# Substitutions in a nanobody designed against TilS

The target was tRNA lysidine(34) synthetase TilS from the Terrabacteria group, possibly a single domain of it: MENNNNVCRLLRNDYIEPLYIRTRKHGDKICSKGMTGHQKVKDIFIDKKIPMKDRDLWPIVVDATDTIIWIPGIKKSKIDKSNKEKYDIILKYY

The starting nanobody, numbered sequentially rather than by an antibody scheme, was: QVQLVESGGGLVQPGRSLRLSCAASGYTISDFGGAWYRQAPGKQRELVASITRDGRTNYADSVKGRFTISRDNGKNTVYLQMNSLKPEDTAVYYCNVAASLYWGQGTQVTVSS

All structures and all effects of sequence changes were computed, not measured.

Round 1. T52H, in CDR2, was predicted to boost binding. Threonine had rested against target T65, whereas histidine also reached the neighboring D66, probably because its polar ring extends farther along this loop. This variant became the working design.

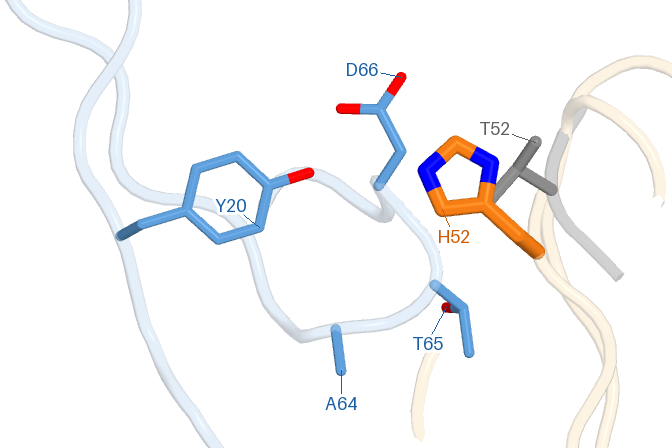
T52H near target T65 and D66, with the old side chain gray, the new one orange and target residues blue. Dashes in these pictures mark polar contacts in a single prediction; only those that persist from model to model count as bonds in the text.

Round 2. With Y27F and G34S in CDR1 and A98G in CDR3, computed binding went up. F27 grazed target H38, where tyrosine had made no steady contact. Position 34 still brushed target T65, and position 98 brushed target T67 but no longer C31. Elsewhere, binder R53 was no longer near the like-charged target K25, and binder L101 left target I79. No single substitution could be credited, and all three were carried forward.

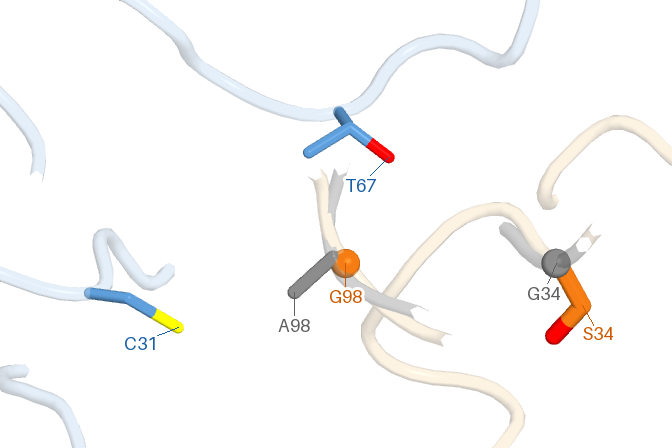
A98G and G34S with target C31 and T67.

Round 3. A99M, in CDR3, left computed binding about level. Alanine had lightly touched target D14, T67, I69 and I79, while methionine settled against T67 and I79. The closer packing brought no evident benefit, so A99 stayed.

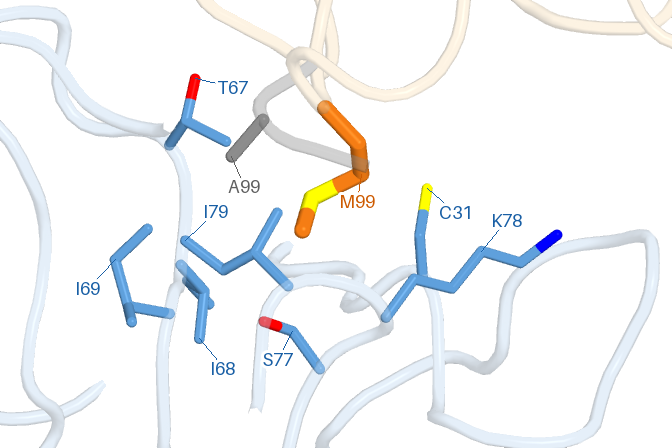
A99M beside target T67, I69 and I79.

Round 4. R53W, in CDR2, caused a large predicted loss. Arginine had formed salt bridges with target D28 and D66, packed against D66 and shared a backbone hydrogen bond with T65, despite lying near the positive target R22. The variant could not be placed reliably, perhaps because a bulky, neutral ring cannot pair with those aspartates. It was discarded.

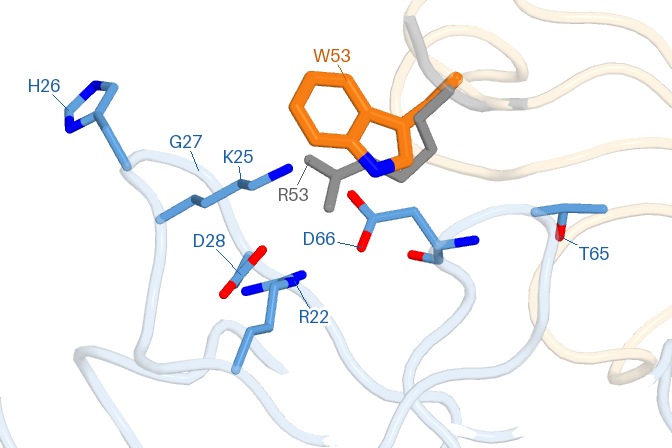
R53W laid onto the earlier design's pose, with target R22, D28 and D66.

Round 5. R53N was predicted to diminish binding greatly. Asparagine preserved the backbone hydrogen bond to target T65 and the contact with D66, but lost the salt bridges. Their attraction apparently outweighed any repulsion from target R22, and R53 was retained.

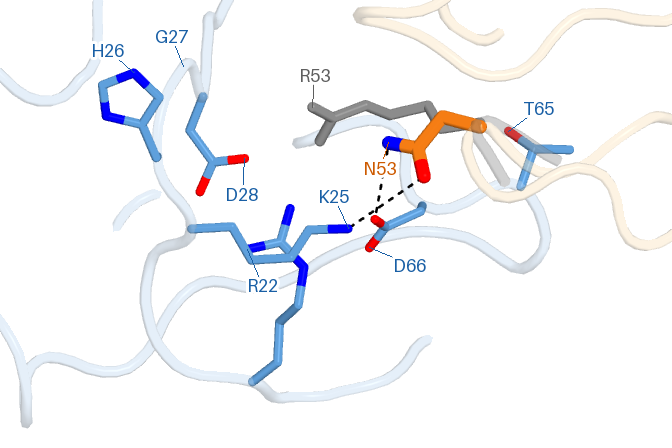
R53N with target D28, T65 and D66.

Round 6. The combination of S34R, R53L and S100T was expected to be a weaker binder. R34 lost serine's light touch on target T65, and L53 held T65 and D66 without salt bridges. In CDR3, T100 met target C31, whereas serine had grazed I79. Binder F32 gained target I30 and T67, and binder L101 shifted from target C31 to I79. The missing charge at 53 plausibly contributed to the decline, and none of the three was kept.

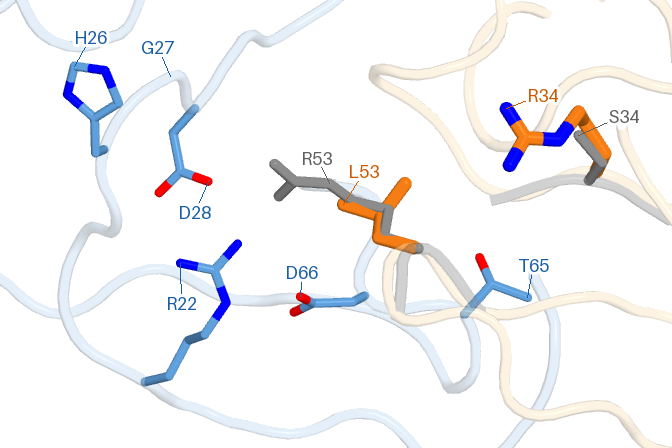
R53L and S34R with target R22, D28, T65 and D66.

Round 7. Computed binding went down steeply with G33L, G98A and S100T. The backbone of G33, in CDR1, had hydrogen-bonded to target T67, while G98 and S100 had only brushed target T67 and I79, respectively. The variant had no dependable binding orientation. Crowding by leucine was one possible cause, but the substitutions could not be separated and were dropped together.

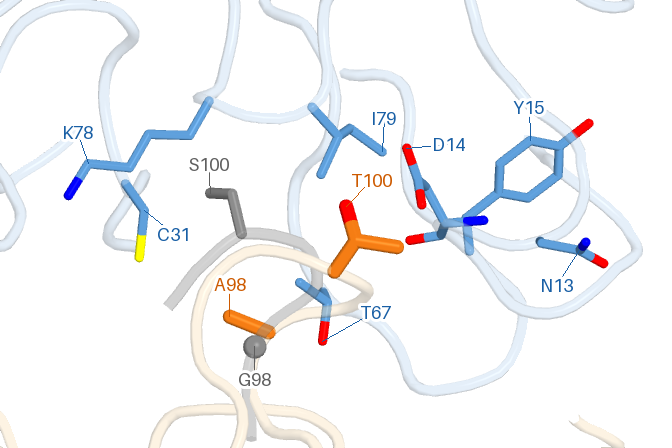
S100T and G98A laid onto the earlier design's pose, near target C31, T67 and I79.

Round 8. S34I produced a predicted loss. Serine had just reached target T65, and isoleucine made no lasting contact with the target. So small a difference did little to explain the result, although neither large residue tried here had found a partner. S34 remained.

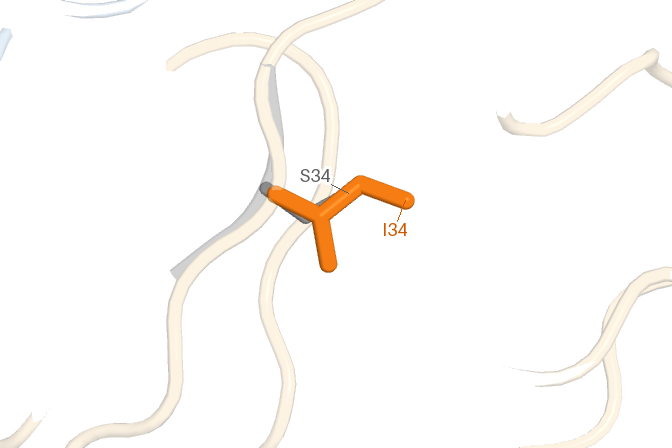
S34I, with no target residue close enough to be drawn.

Round 9. Together, A99P, S100N and L101R were predicted to diminish binding. P99 pressed against target C31, T67 and I79, replacing alanine's light contacts, and N100 grazed I79 as serine had. Position 101 moved from target C31 to I79. Proline may have constrained CDR3, or arginine may have been unsuited to a site near target K78. The set was not adopted.

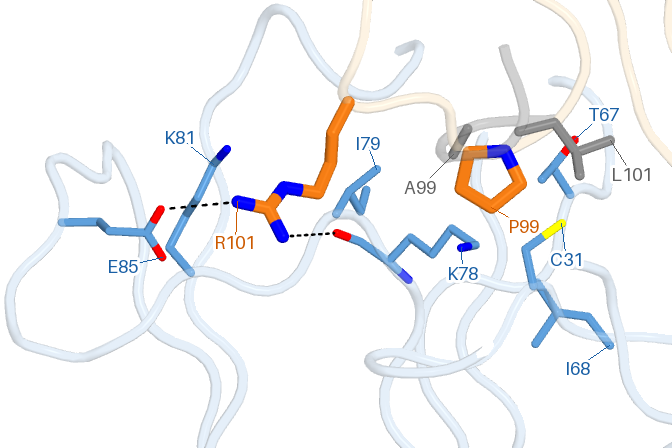
A99P and L101R with target C31, T67, K78 and I79.

Round 10. F27H made little difference to computed binding. Phenylalanine had skimmed target H38, and histidine skimmed both H38 and C31. Binder F32 gained target I30, while binder L101 lost target C31. Position 27 appeared peripheral enough to accept either ring, and F27 stayed.

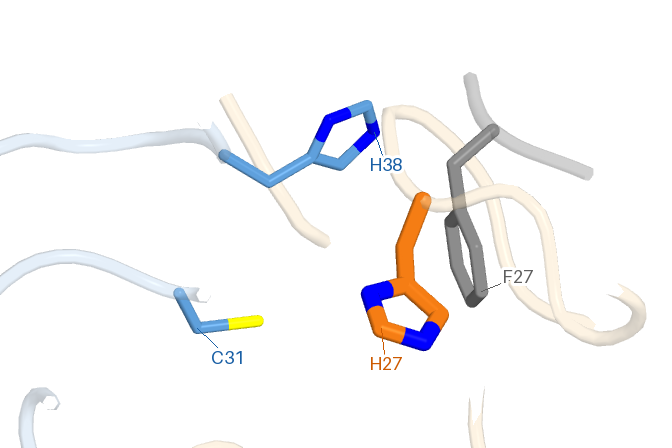
F27H near target C31 and H38.

Round 11. H52T, which restored the starting residue, sent computed binding sharply down. Threonine touched target T65 and D66, as histidine had. However, the adjacent binder R53 lost its packing and salt bridge with D66, and binder R56 approached the like-charged target K25. Histidine may therefore have helped position CDR2 for charge pairing, and it was retained.

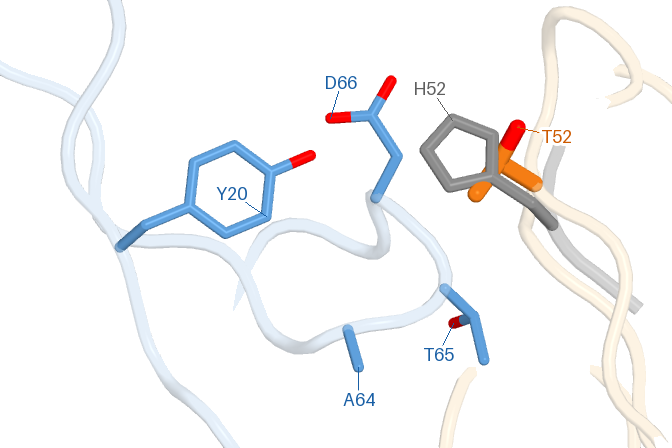
H52T beside target T65 and D66.

Round 12. After D31Y, in CDR1, predicted binding was essentially unchanged. Aspartate had packed against target K29 and formed a salt bridge with it, whereas tyrosine lay against K29 and H38 without the charge pair. The backbone of binder T28 gained a hydrogen bond to target H38, binder F32 and Y102 reached target I30 and K78, respectively, and binder L101 left target C31. The gains and losses seemed to cancel, and D31 was kept.

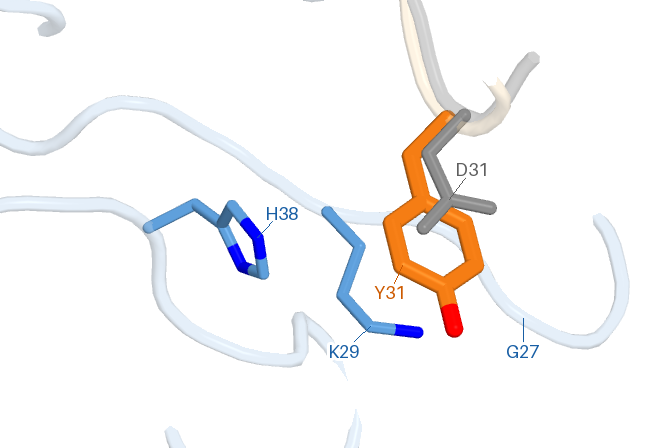
D31Y with target K29 and H38.

Round 13. S100T alone was predicted to be roughly neutral. Serine's faint contact with target I79 disappeared, and threonine found no steady replacement. This suggested that the other substitutions had driven the losses in rounds 6 and 7. The working design kept S100.

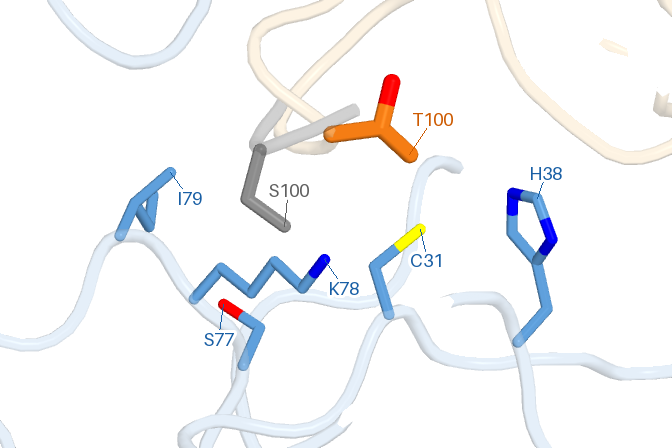
S100T near target C31, K78 and I79.

Round 14. The G33D variant was expected to be a much weaker binder. Glycine's backbone had bonded to target T67, but with aspartate no trustworthy complex emerged. Both variants with a side chain here fared this way, suggesting that the close backbone approach left little room. Target D63 and D66 may also have repelled the added charge. G33 was preserved.

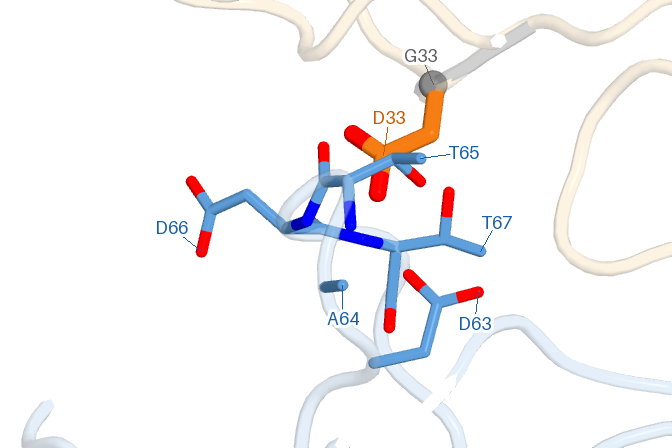
G33D laid onto the earlier design's pose, with target D63, D66 and T67.

Round 15. With H52V, computed binding went down. Valine maintained the contact with target T65 but lost D66. Like threonine, it is short and branched, and it probably could not supply the reach of the histidine ring. H52 stayed in place.

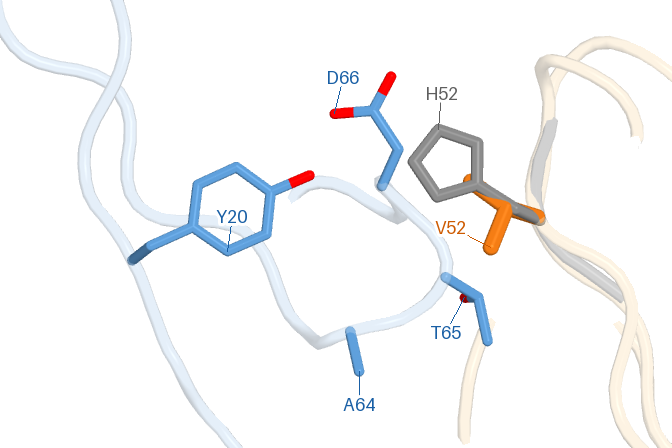
H52V next to target T65 and D66.

Round 16. L101V, in CDR3, brought a large predicted gain. Leucine had packed against target C31, and valine did so while also meeting target K78, whose long hydrocarbon stem can suit a nonpolar neighbor. In the new model, binder A99 rested on target Y15 and T67, and binder S100 hydrogen-bonded to the backbone of target D14. The shorter side chain may have let the whole loop sit better. This variant became the working design.

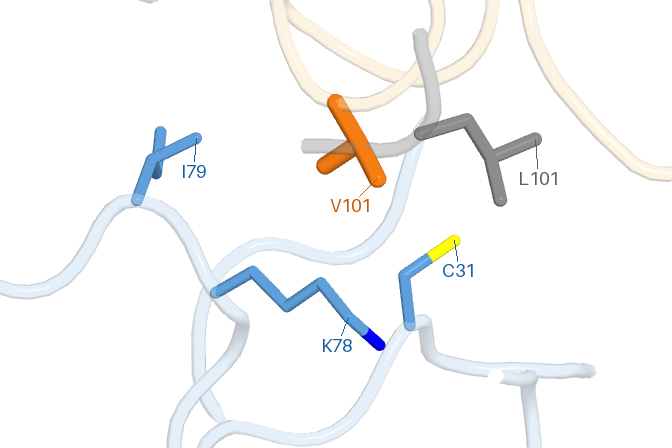
L101V with target C31, K78 and I79.

Round 17. A99Y was predicted to diminish binding severely. Alanine had lain against target Y15 and T67. Tyrosine spread across target C31, T67, I69, S77 and I79 and hydrogen-bonded to the backbone of I68, but the Y15 contact vanished, as did the bond from binder S100 to target D14. The ring probably displaced CDR3 at a cost its new contacts could not repay. A99 was retained.

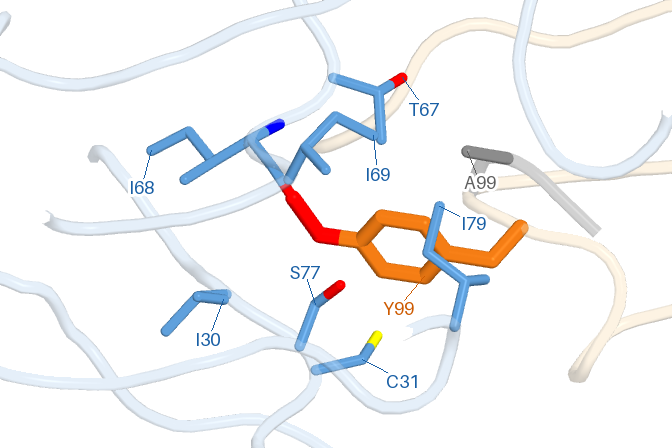
A99Y among target C31, T67, I68, I69, S77 and I79.

Round 18. Computed binding fell with S100R. Serine had packed against target D14 and bonded to its backbone. Arginine touched target N13 and D14, bonded to the backbone of N13 and made a main-chain hydrogen bond with D14, but formed no salt bridge. Binder A99 lost target Y15, hinting that the long side chain had shifted the loop. The substitution was set aside.

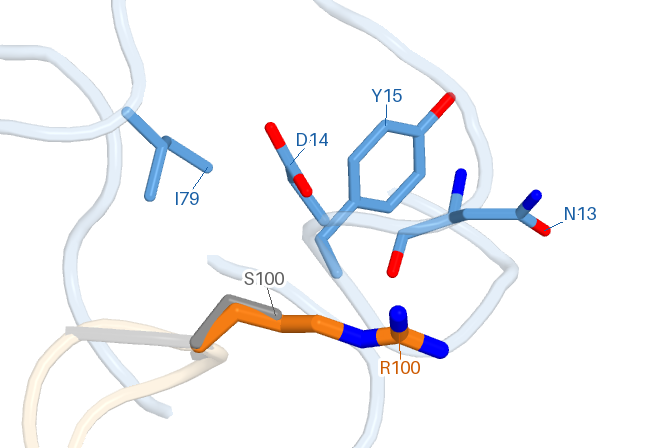
S100R with target N13, D14 and Y15.

Round 19. S100Y led to a predicted loss. Tyrosine lay against target N13 and D14 but lacked serine's hydrogen bond to the D14 backbone. As with arginine, the site appeared to prefer a small polar residue to a larger one, and S100 was kept.

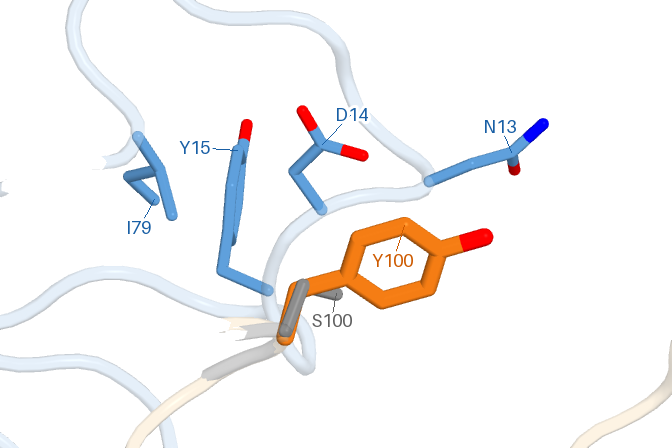
S100Y beside target N13 and D14.

The best design overall came from round 16. It carried Y27F, G34S, T52H, A98G and L101V, had a confidently modelled interface and was expected to be a far stronger binder than the starting nanobody.

Its sequence was: QVQLVESGGGLVQPGRSLRLSCAASGFTISDFGSAWYRQAPGKQRELVASIHRDGRTNYADSVKGRFTISRDNGKNTVYLQMNSLKPEDTAVYYCNVGASVYWGQGTQVTVSS

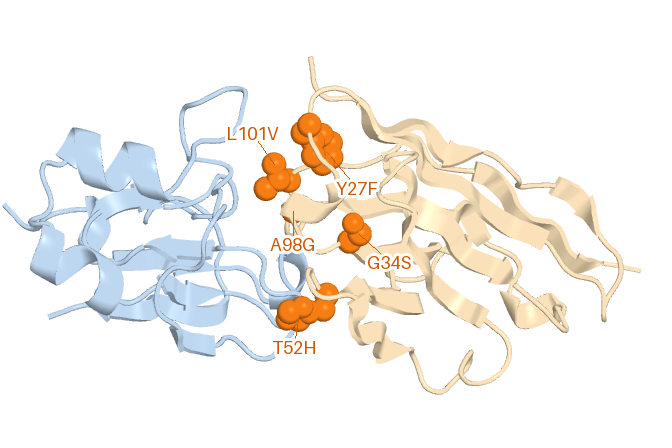
The final complex, with the target pale blue, the binder pale orange and side chains that differ from the start as orange spheres.

Against this target, the predictions favored a CDR2 with histidine at 52, covering target T65 and D66, and a positively charged arginine at 53, pairing with target D28 and D66. In CDR1, they favored glycine at 33, bonding through its backbone to target T67, and serine over isoleucine at 34. Binder F32, which was never varied, lay against target K29, C31 and H38. Position 31 accepted aspartate or tyrosine against target K29, and position 27 accepted phenylalanine or histidine.

In the final CDR3, the predictions favored compact side chains: alanine at 99 against target Y15 and T67, serine at 100 bonding to the target D14 backbone, and valine at 101 against target C31 and K78. Binder Y102 also touched target C31, while framework R45 and L47 met the target N13 backbone and I16, respectively, though none of these three was varied. The changes to avoid, by prediction, were removing the charge at 53, shortening 52, adding a side chain at 33, and placing tyrosine at 99 or a bulky residue at 100, even when it added contacts.